Designing a minibinder against cyclic pyranopterin monophosphate synthase

The binder covers a surface of Syntrophomonas wolfei subsp. wolfei cyclic pyranopterin monophosphate synthase made of a helical face, a neighbouring strand and adjoining loops. Hydrophobic side chains lie there among polar and charged ones.

Target sequence: MNFTHINEQGYARMVDVSSKNDSERIAIAQAIVKMQPETMGKIRDGAIKKGDVLGVAQIAGIMGAKQTSALIPMCHPLNLTSVNLEFAFDEVNASIIIEAEVKTTGKTGVEMEAITAVSVAALTIYDMSKAVDRWMEITDIKLLEKSGGKSGHLVRD

Starting binder, 63 residues: LKLSPERRKRLEKKARRLLPDGGNVDFSKLSDDTLLEVARAAKKNAKALGEDTGDDDDDLKAD

In silico complex, binder last:
């Protein structure tokens, strides 16, 4: 038989070990938006007038990842297979932590697409909240993790 | 802006089709105004990338 076939447990496990996944390129990046505690509360509670700040930032990050080659001259266009953003509130430091996971199938990694995704999401949080908090800071734009290329799986310390 | 339930559902479907890479996006949390703006932005983004956006955009028109 030339195809893997499903049973409930076996199918999930065979996908995890399939050699076909070796061509998948994955990158995870992070950005942080520092703000006043009151601003973070308004974002969490949906009290920003233009609507769900994080929902819009998520969409903007996806659009940003897809446009990376239009902005970064040495990046070639890629067909992205997945762009997922997650947001977490850091109550201690009054900040929003943005993570983006970007995937493609191909010969080129997606590190720049992941970094662009979190950057554009951060800019969107800033733009939608700036009437409430003039002096937010976007910091810590960095690659956290990559896998699938010649160098294998790399994780930031 | 208030969208009919039918127009809103079509706009959510169109936005998801224009952003297939972001499968976990929950458009239902957006206001009607924001959903329309997002769908317009998604179409503009897809067009700039040379992607097929469909030609029938009555749901994206102002009113």
């Amino acid at each position: 038989m030339n195809f893997t076939h499903i049973n409930e447990q076996g199918y999930a496990r065979m996908v995890d070990v399939s050699s076909k996944n070796d061509s998948e390129r994955i990158a995870i990046a992070q950005a942080i938006v520092k703000m006043q505690p009151e601003t973070m509360g308004k974002i969490r509670d949906g009290a920003i007038k233009k609507g769900d700040v994080l929902g819009v930032a998520q969409i903007a990050g996806i659009m940003g990842a897809k446009q990376t080659s239009a902005l970064i001259p040495m990046c070639h266009p890629l067909n992205l297979t997945s762009v997922n953003l997650e947001f977490a509130f850091d109550e201690v430091n009054a900040s929003i932590i943005i993570e983006a996971e970007v995937k493609t199938t191909g010969k080129t990694g997606v590190e720049m697409e992941a970094i662009t995704a979190v950057s554009v999401a951060a800019l969107t949080i800033y733009d939608m909240s700036k009437a409430v908090d003039r002096w937010m800071e976007i910091t810590d734009i960095k690659l956290l993790e990559k896998s699938g290329g010649k160098s294998g799986h790399l994780v930031r310390d | 802006l208030k969208l009919s339930p039918e127009r809103r559902k079509r706009l959510e479907k169109k936005a998801r089709r224009l952003l297939p890479d972001g499968g976990n996006v929950d458009f239902s949390k957006l206001s009607d105004d924001t959903l329309l703006e997002v769908a317009r932005a998604a179409k503009k983004n897809a067009k700039a990338l040379g992607e097929d956006t469909g030609d029938d955009d009555d749901d994206l028109k102002a009113d």

All structures here are computed, and every verdict on binding is a prediction from a modelled interface, not a measurement. Each round alters the binder, starting from the best design so far and being compared with it. Replacements carry forward only where stated.

1. Q: What comes of changing threonine 34 to tryptophan in helix 2? A: Predicted binding is essentially unchanged. Thr34 hydrogen-bonds to the backbone of target Lys50, whereas Trp34 rests against target Lys49, Gly51, Asp52, Val53, Val56 and Met128. The broader packing may only make up for the lost bond.

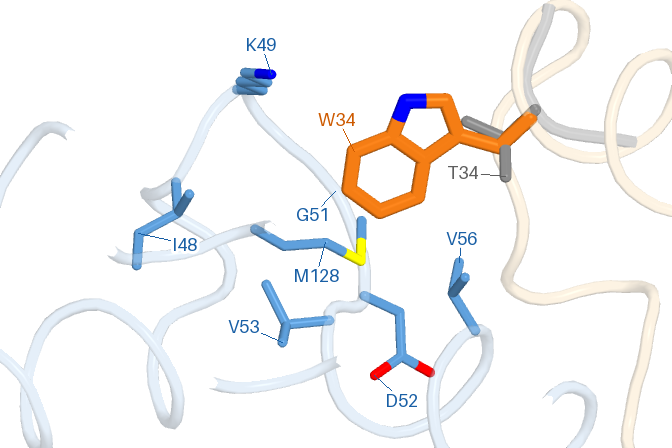
Threonine 34 to tryptophan near target Lys49, Asp52, Val56 and Met128, with the old side chain gray, the new one orange and target residues blue. The close-ups each come from a single predicted structure, whose polar contacts are dashed; some don't hold up in repeat predictions, and the text doesn't count them.

2. Q: How does asparagine 24 to tyrosine, in the loop between the helices, fare? A: The design is expected to be a weaker binder. Asn24 hydrogen-bonds to target Gln58, and with tyrosine the model cannot place the binder reliably. A small amide may suit this polar spot better than a large ring.

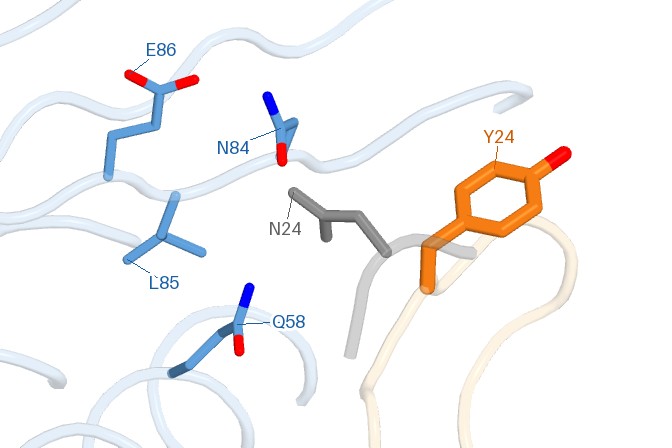
Asparagine 24 to tyrosine, with target Gln58, Asn84, Leu85 and Glu86.

3. Q: What about leucine 18 to tryptophan in helix 1, with aspartate 21 to phenylalanine in the loop? A: The pair is predicted to be damaging. Beforehand, Leu18 grazes target Lys66, while Asp21 forms a salt bridge with that lysine and a backbone hydrogen bond with target Val83. No trustworthy arrangement emerges afterwards, and neither replacement can be blamed alone.

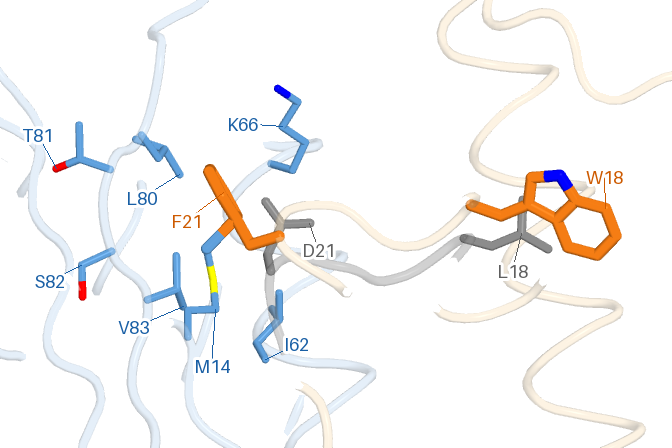
Leucine 18 to tryptophan and aspartate 21 to phenylalanine, with target Ile62, Lys66 and Leu80 through Val83.

4. Q: What follows from aspartate 21 to proline and serine 31 to proline, both in the loop? A: They are predicted to be tolerated, without gain. Pro21 gives up the bonds to target Lys66 and Val83 and leans on target Thr81, while Pro31 brushes target Lys50 and Gly51. Binder Leu19 and Pro20 now meet target Ile62, perhaps offsetting the losses.

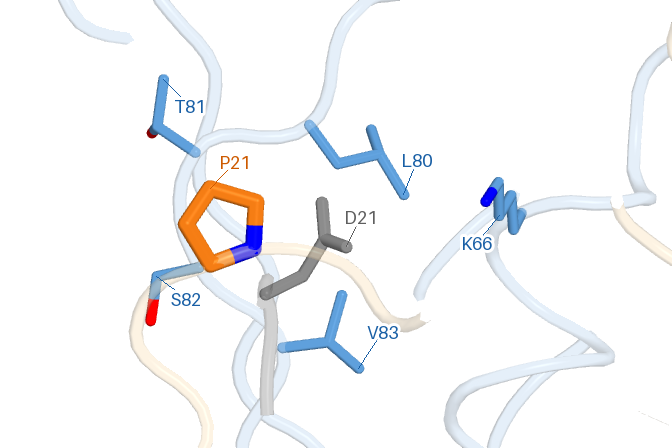
Aspartate 21 to proline, with target Lys66, Thr81 and Val83.

5. Q: How do asparagine 24 to glutamine in the loop and leucine 49 to tryptophan in helix 2 perform? A: This design is less likely to bind, by the model. The original residues supply a hydrogen bond to target Gln58 and packing against target Lys66 and Gln67, respectively. Either larger side chain might disturb the fit, but the new complex is too uncertain to tell.

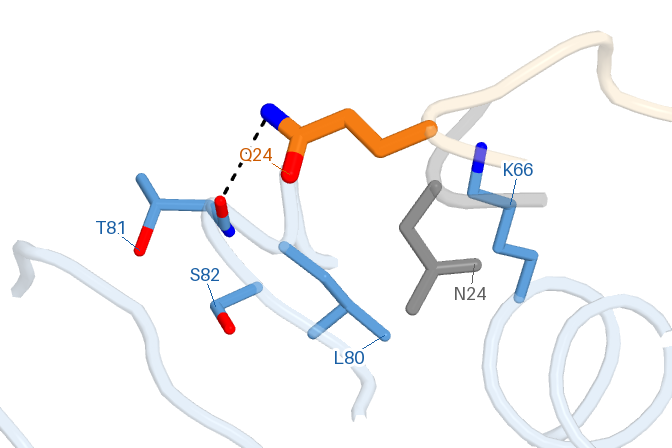
Asparagine 24 to glutamine, with the old binder laid onto the new pose near target Lys66, Leu80, Thr81 and Ser82.

6. Q: What does aspartate 21 to tryptophan do on its own? A: Predicted binding is reduced. Where Asp21 bonds to target Lys66 and Val83, the variant has no dependable placement. Round 4 shows that those bonds can be spared, so the size or shape of tryptophan's double ring is a plausible cause.

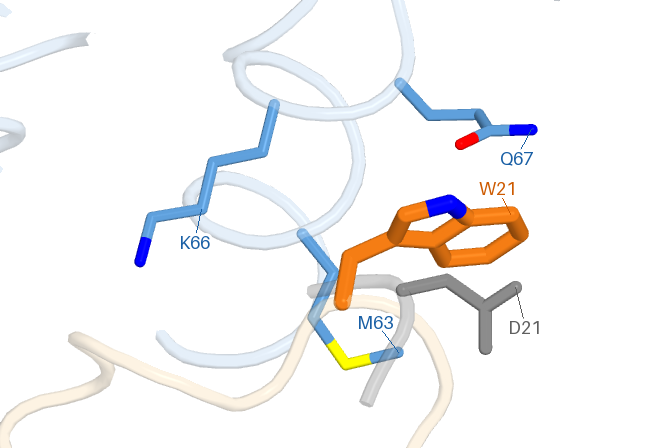
Aspartate 21 to tryptophan, with the old binder laid onto the new pose near target Met63, Lys66 and Gln67.

7. Q: What is the effect of asparagine 45 to glutamine in helix 2? A: The design is expected to be a stronger binder and becomes the best design so far. Asn45 lies against target Met63 and Gln67. Gln45 still packs against that methionine and also hydrogen-bonds to its backbone, presumably because the extra methylene brings the amide within reach.

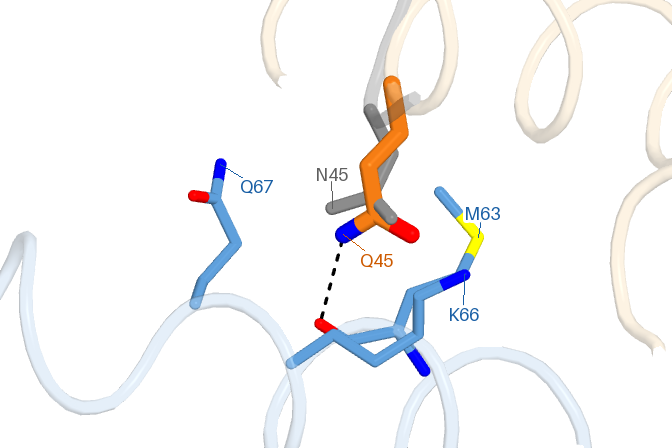
Asparagine 45 to glutamine, with target Met63, Lys66 and Gln67.

8. Q: How does the loop take aspartate 21 to leucine with asparagine 24 to valine? A: The result is far inferior by the score. Leu21 loses the salt bridge to target Lys66, but keeps the backbone bond to target Val83 and adds packing on target Leu80 and Thr81. Asn24, which by now hydrogen-bonds to target Gln58, Asn84 and Leu85, gives way to a valine that scarcely reaches the target. Losing that polar network is the likelier cause, though the replacements are not tested separately.

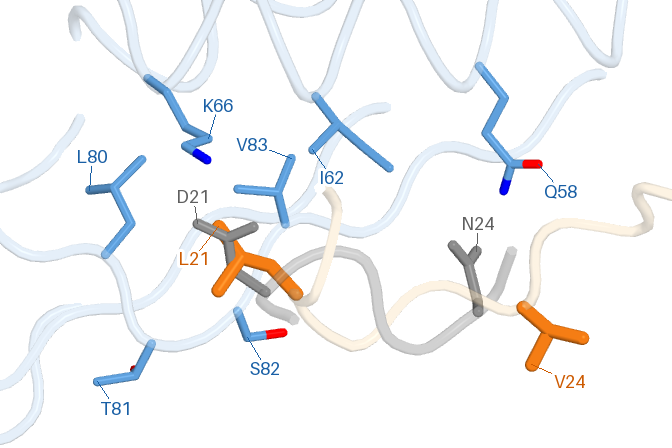
Aspartate 21 to leucine and asparagine 24 to valine, with target Gln58, Lys66 and Leu80 through Val83.

9. Q: What happens with glutamine 45 to aspartate in helix 2? A: Predicted binding is greatly reduced. Gln45 packs against target Met63 and bonds to its backbone, whereas the aspartate variant cannot be positioned with confidence. Aspartate is shorter, charged and unable to donate a side-chain hydrogen bond, any of which could matter beside this methionine.

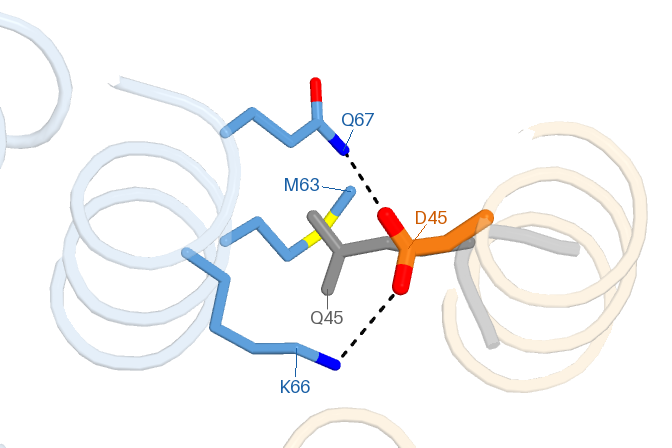
Glutamine 45 to aspartate, with target Met63, Lys66 and Gln67.

10. Q: What of asparagine 24 to threonine in the loop, plus threonine 34 to tyrosine in helix 2? A: The design is probably inferior by the score. Thr24 bonds to target Asn84 but no longer to Gln58 or Leu85, and binder Asp21 loses its backbone bond to target Val83. Where Thr34 only skims target Val56, Tyr34 packs against target Gly51, Val56 and Met128 and bonds to the backbone of target Lys49. These gains may not repay the looser hold on the strand.

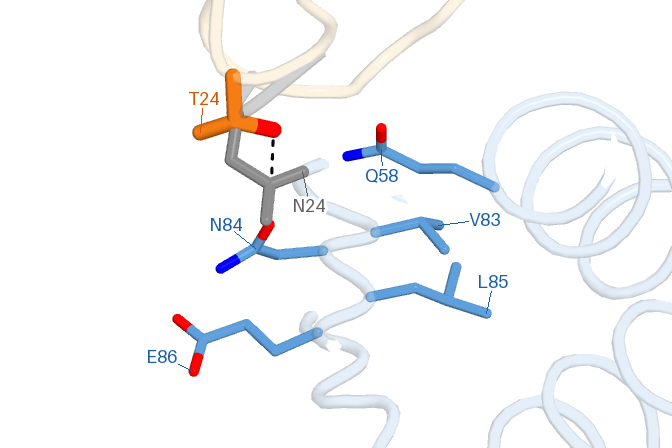
Asparagine 24 to threonine, with target Gln58, Asn84 and Leu85.

11. Q: How does aspartate 21 to phenylalanine in the loop fare alongside alanine 42 to isoleucine in helix 2? A: The pair is predicted to be advantageous, and both carry forward. Phe21 gives up the salt bridge, keeps the backbone bond to target Val83, and extends its packing to target Ile62, Leu80 and Thr81. Ala42 hardly meets target Met63, whereas Ile42 presses against it and target Ile59. Binder Leu19 also gains target Ile62 and Met63. Fuller hydrophobic burial is a reasonable explanation, with neither replacement isolated. The contrast with round 3 suggests that the residues accompanying Phe21 matter.

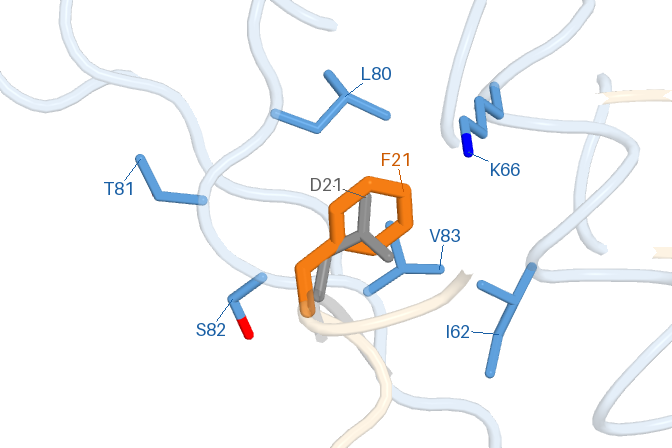
Aspartate 21 to phenylalanine, with target Ile62, Lys66 and Leu80 through Val83.

12. Q: What results from leucine 19 to phenylalanine in helix 1 and valine 25 to tyrosine in the loop? A: A much weaker binder is expected. Phe19 adds target Ile59 to leucine's contacts with Ile62 and Met63. Tyr25 stays on target Ile59 but trades target Gln58 for packing on Gly55 and a hydrogen bond to Asp52. Meanwhile, binder Leu18 loses its backbone bond to target Lys66, and binder Phe21 loses both its packing there and its bond to target Val83. The added bulk may push the loop out of position.

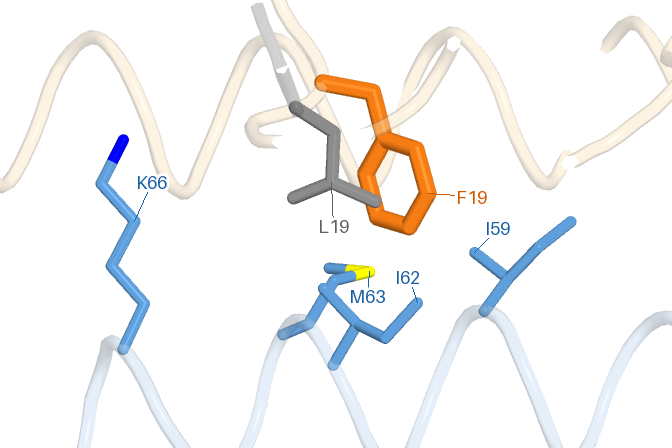
Leucine 19 to phenylalanine, with target Ile59, Ile62, Met63 and Lys66.

13. Q: What does alanine 48 to glutamine do in helix 2? A: Predicted binding is improved, and Gln48 is kept. Neither residue makes lasting contact with the target, so the contacts do not explain the gain.

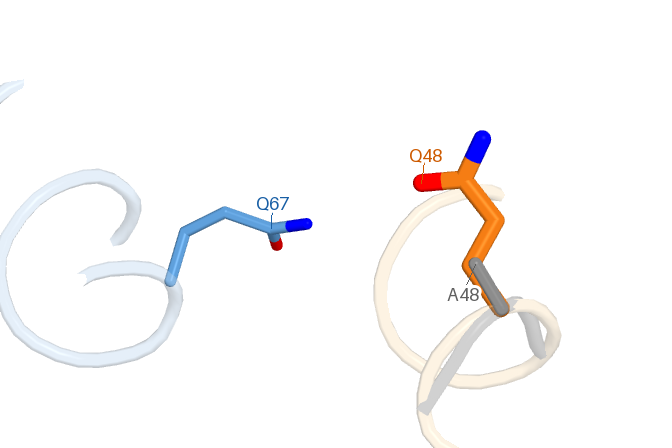
Alanine 48 to glutamine, with target Gln67.

14. Q: How do aspartate 33 to alanine and glutamate 37 to serine, both in helix 2, turn out? A: By the model, the design is probably less likely to bind. Neither position touches the target consistently, before or after, leaving no contact to account for this. Removing negative charge might weaken longer-range attraction to the target's lysines.

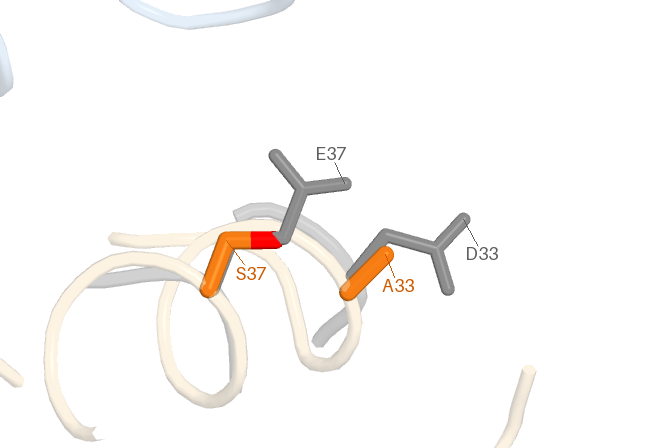
Aspartate 33 to alanine and glutamate 37 to serine, with no target residue near enough to draw.

15. Q: What about leucine 1 to methionine at the amino terminus, with proline 20 to lysine in the loop? A: The design is superior by the score, and both are retained. Neither position engages the target steadily in either form. Binder Leu19 gains packing on target Ile59 and a backbone bond to target Lys66, while binder Phe21 and Asn24 lose backbone bonds to target Val83 and Gln58, respectively. Removing a rigid proline may let the loop resettle, but its share cannot be separated from that of Met1.

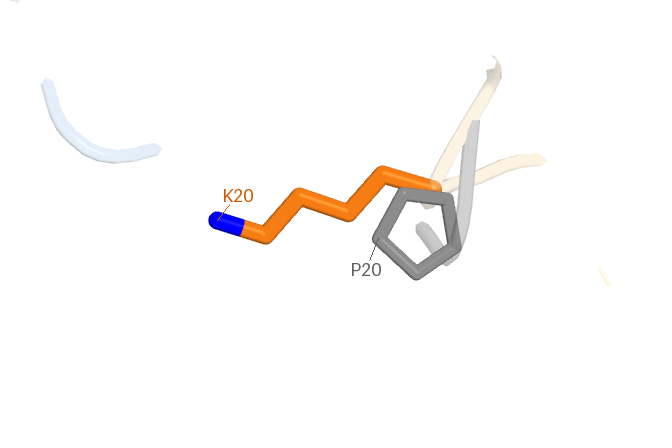
Proline 20 to lysine, with no target residue near enough to draw.

16. Q: What follows from leucine 19 to valine in helix 1 and leucine 30 to phenylalanine in the loop? A: Together they are predicted to be damaging. Val19 keeps target Ile62 but loses Ile59 and the backbone bond to Lys66. Phe30 adds target Val56 and Ile59 to leucine's contacts with Asp52 and Gly55. Binder Leu18 and Phe21 also lose contacts with target Lys66, and a salt bridge now present between binder Asp33 and target Lys50 breaks. These losses seem to outweigh the ring's extra packing.

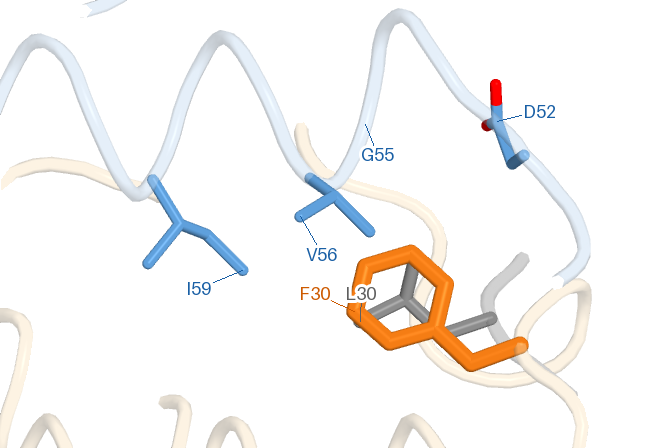
Leucine 30 to phenylalanine, with target Asp52, Gly55, Val56 and Ile59.

17. Q: How does the loop respond to phenylalanine 27 to leucine with lysine 29 to asparagine? A: Predicted binding is reduced. Leu27 meets target Ile59 as phenylalanine does, and Asn29 settles against target Asp52, which lysine only grazes. However, binder Leu30 leaves that aspartate and binder Asp33 loses its salt bridge to target Lys50. A new bond from binder Thr34 to that lysine's backbone apparently does not compensate.

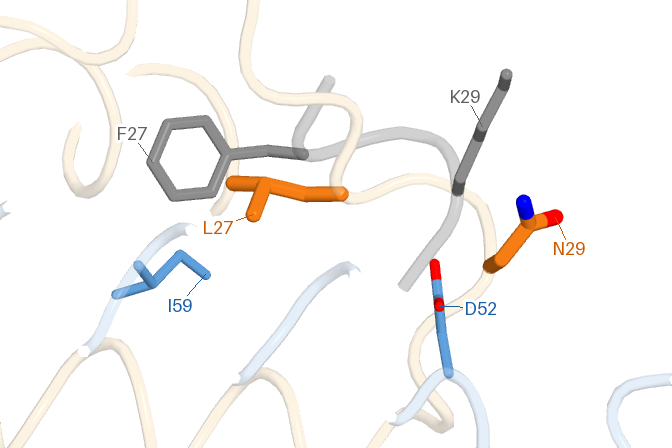
Phenylalanine 27 to leucine and lysine 29 to asparagine, with target Asp52 and Ile59.

18. Q: What comes of leucine 18 to isoleucine in helix 1? A: It is predicted to be tolerated, but brings no clear gain and is not kept. Both residues bond to target Lys66 through their backbone, which may explain the indifference. Binder Ser31 gains a bond to the backbone of target Lys50, while binder Asp33 loses its salt bridge and binder Leu30 leaves target Asp52.

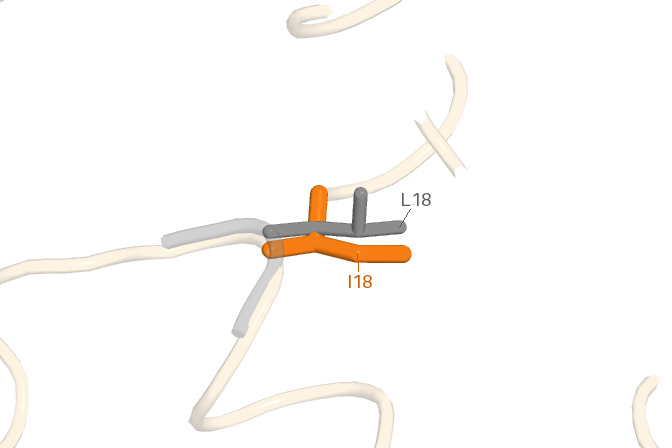
Leucine 18 to isoleucine, with no target residue near enough to draw.

The best design overall comes from round 15. It is expected to be a far stronger binder than the start, and its interface is modelled with confidence. It carries leucine 1 to methionine, proline 20 to lysine, aspartate 21 to phenylalanine, alanine 42 to isoleucine, asparagine 45 to glutamine and alanine 48 to glutamine.

Final sequence: MKLSPERRKRLEKKARRLLKFGGNVDFSKLSDDTLLEVARAIKKQAKQLGEDTGDDDDDLKAD

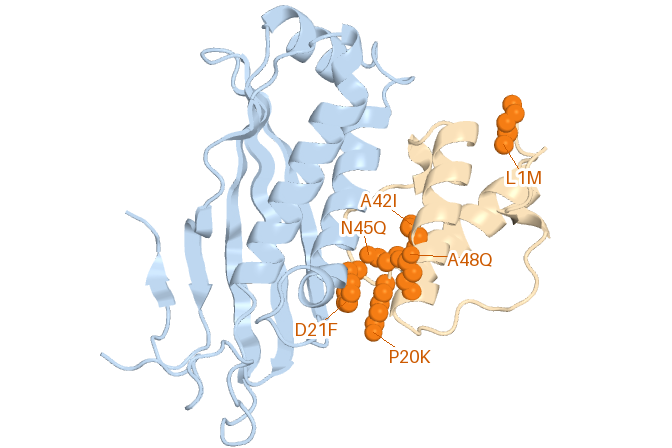
The whole final complex, with the target pale blue, the binder pale orange and side chains that differ from the start as orange spheres.

The predictions favor hydrophobic cover over target Val56, Ile59 and Ile62, supplied by binder Leu19, Val25, Phe27, Val38 and Ile42. Binder Phe21 extends that cover from target Ile62 and Lys66 to the stretch from Leu80 to Val83.

Around this core, they favor polar groups of suitable reach. Binder position 45 does best with glutamine, which bonds to target Gln67 and the backbone of target Met63. Binder Asn24 links target Gln58 to Asn84 and Leu85, and every design replacing it fares worse or probably worse. At the edges, binder Ser31 and Thr34 hydrogen-bond to target Asp52, while binder Asp33 and Glu51 pair with target Lys50 and Lys66. Binder Gln48 is favored without an evident contact.

In the binder, the predictions argue against aspartate at 45, tyrosine at 24 and tryptophan at 21. On the weaker evidence of paired replacements, they also discourage resizing Leu19, Val25, Phe27 or Leu30. A larger side chain that touches more of the target offers little predicted benefit if its neighbours lose their hold.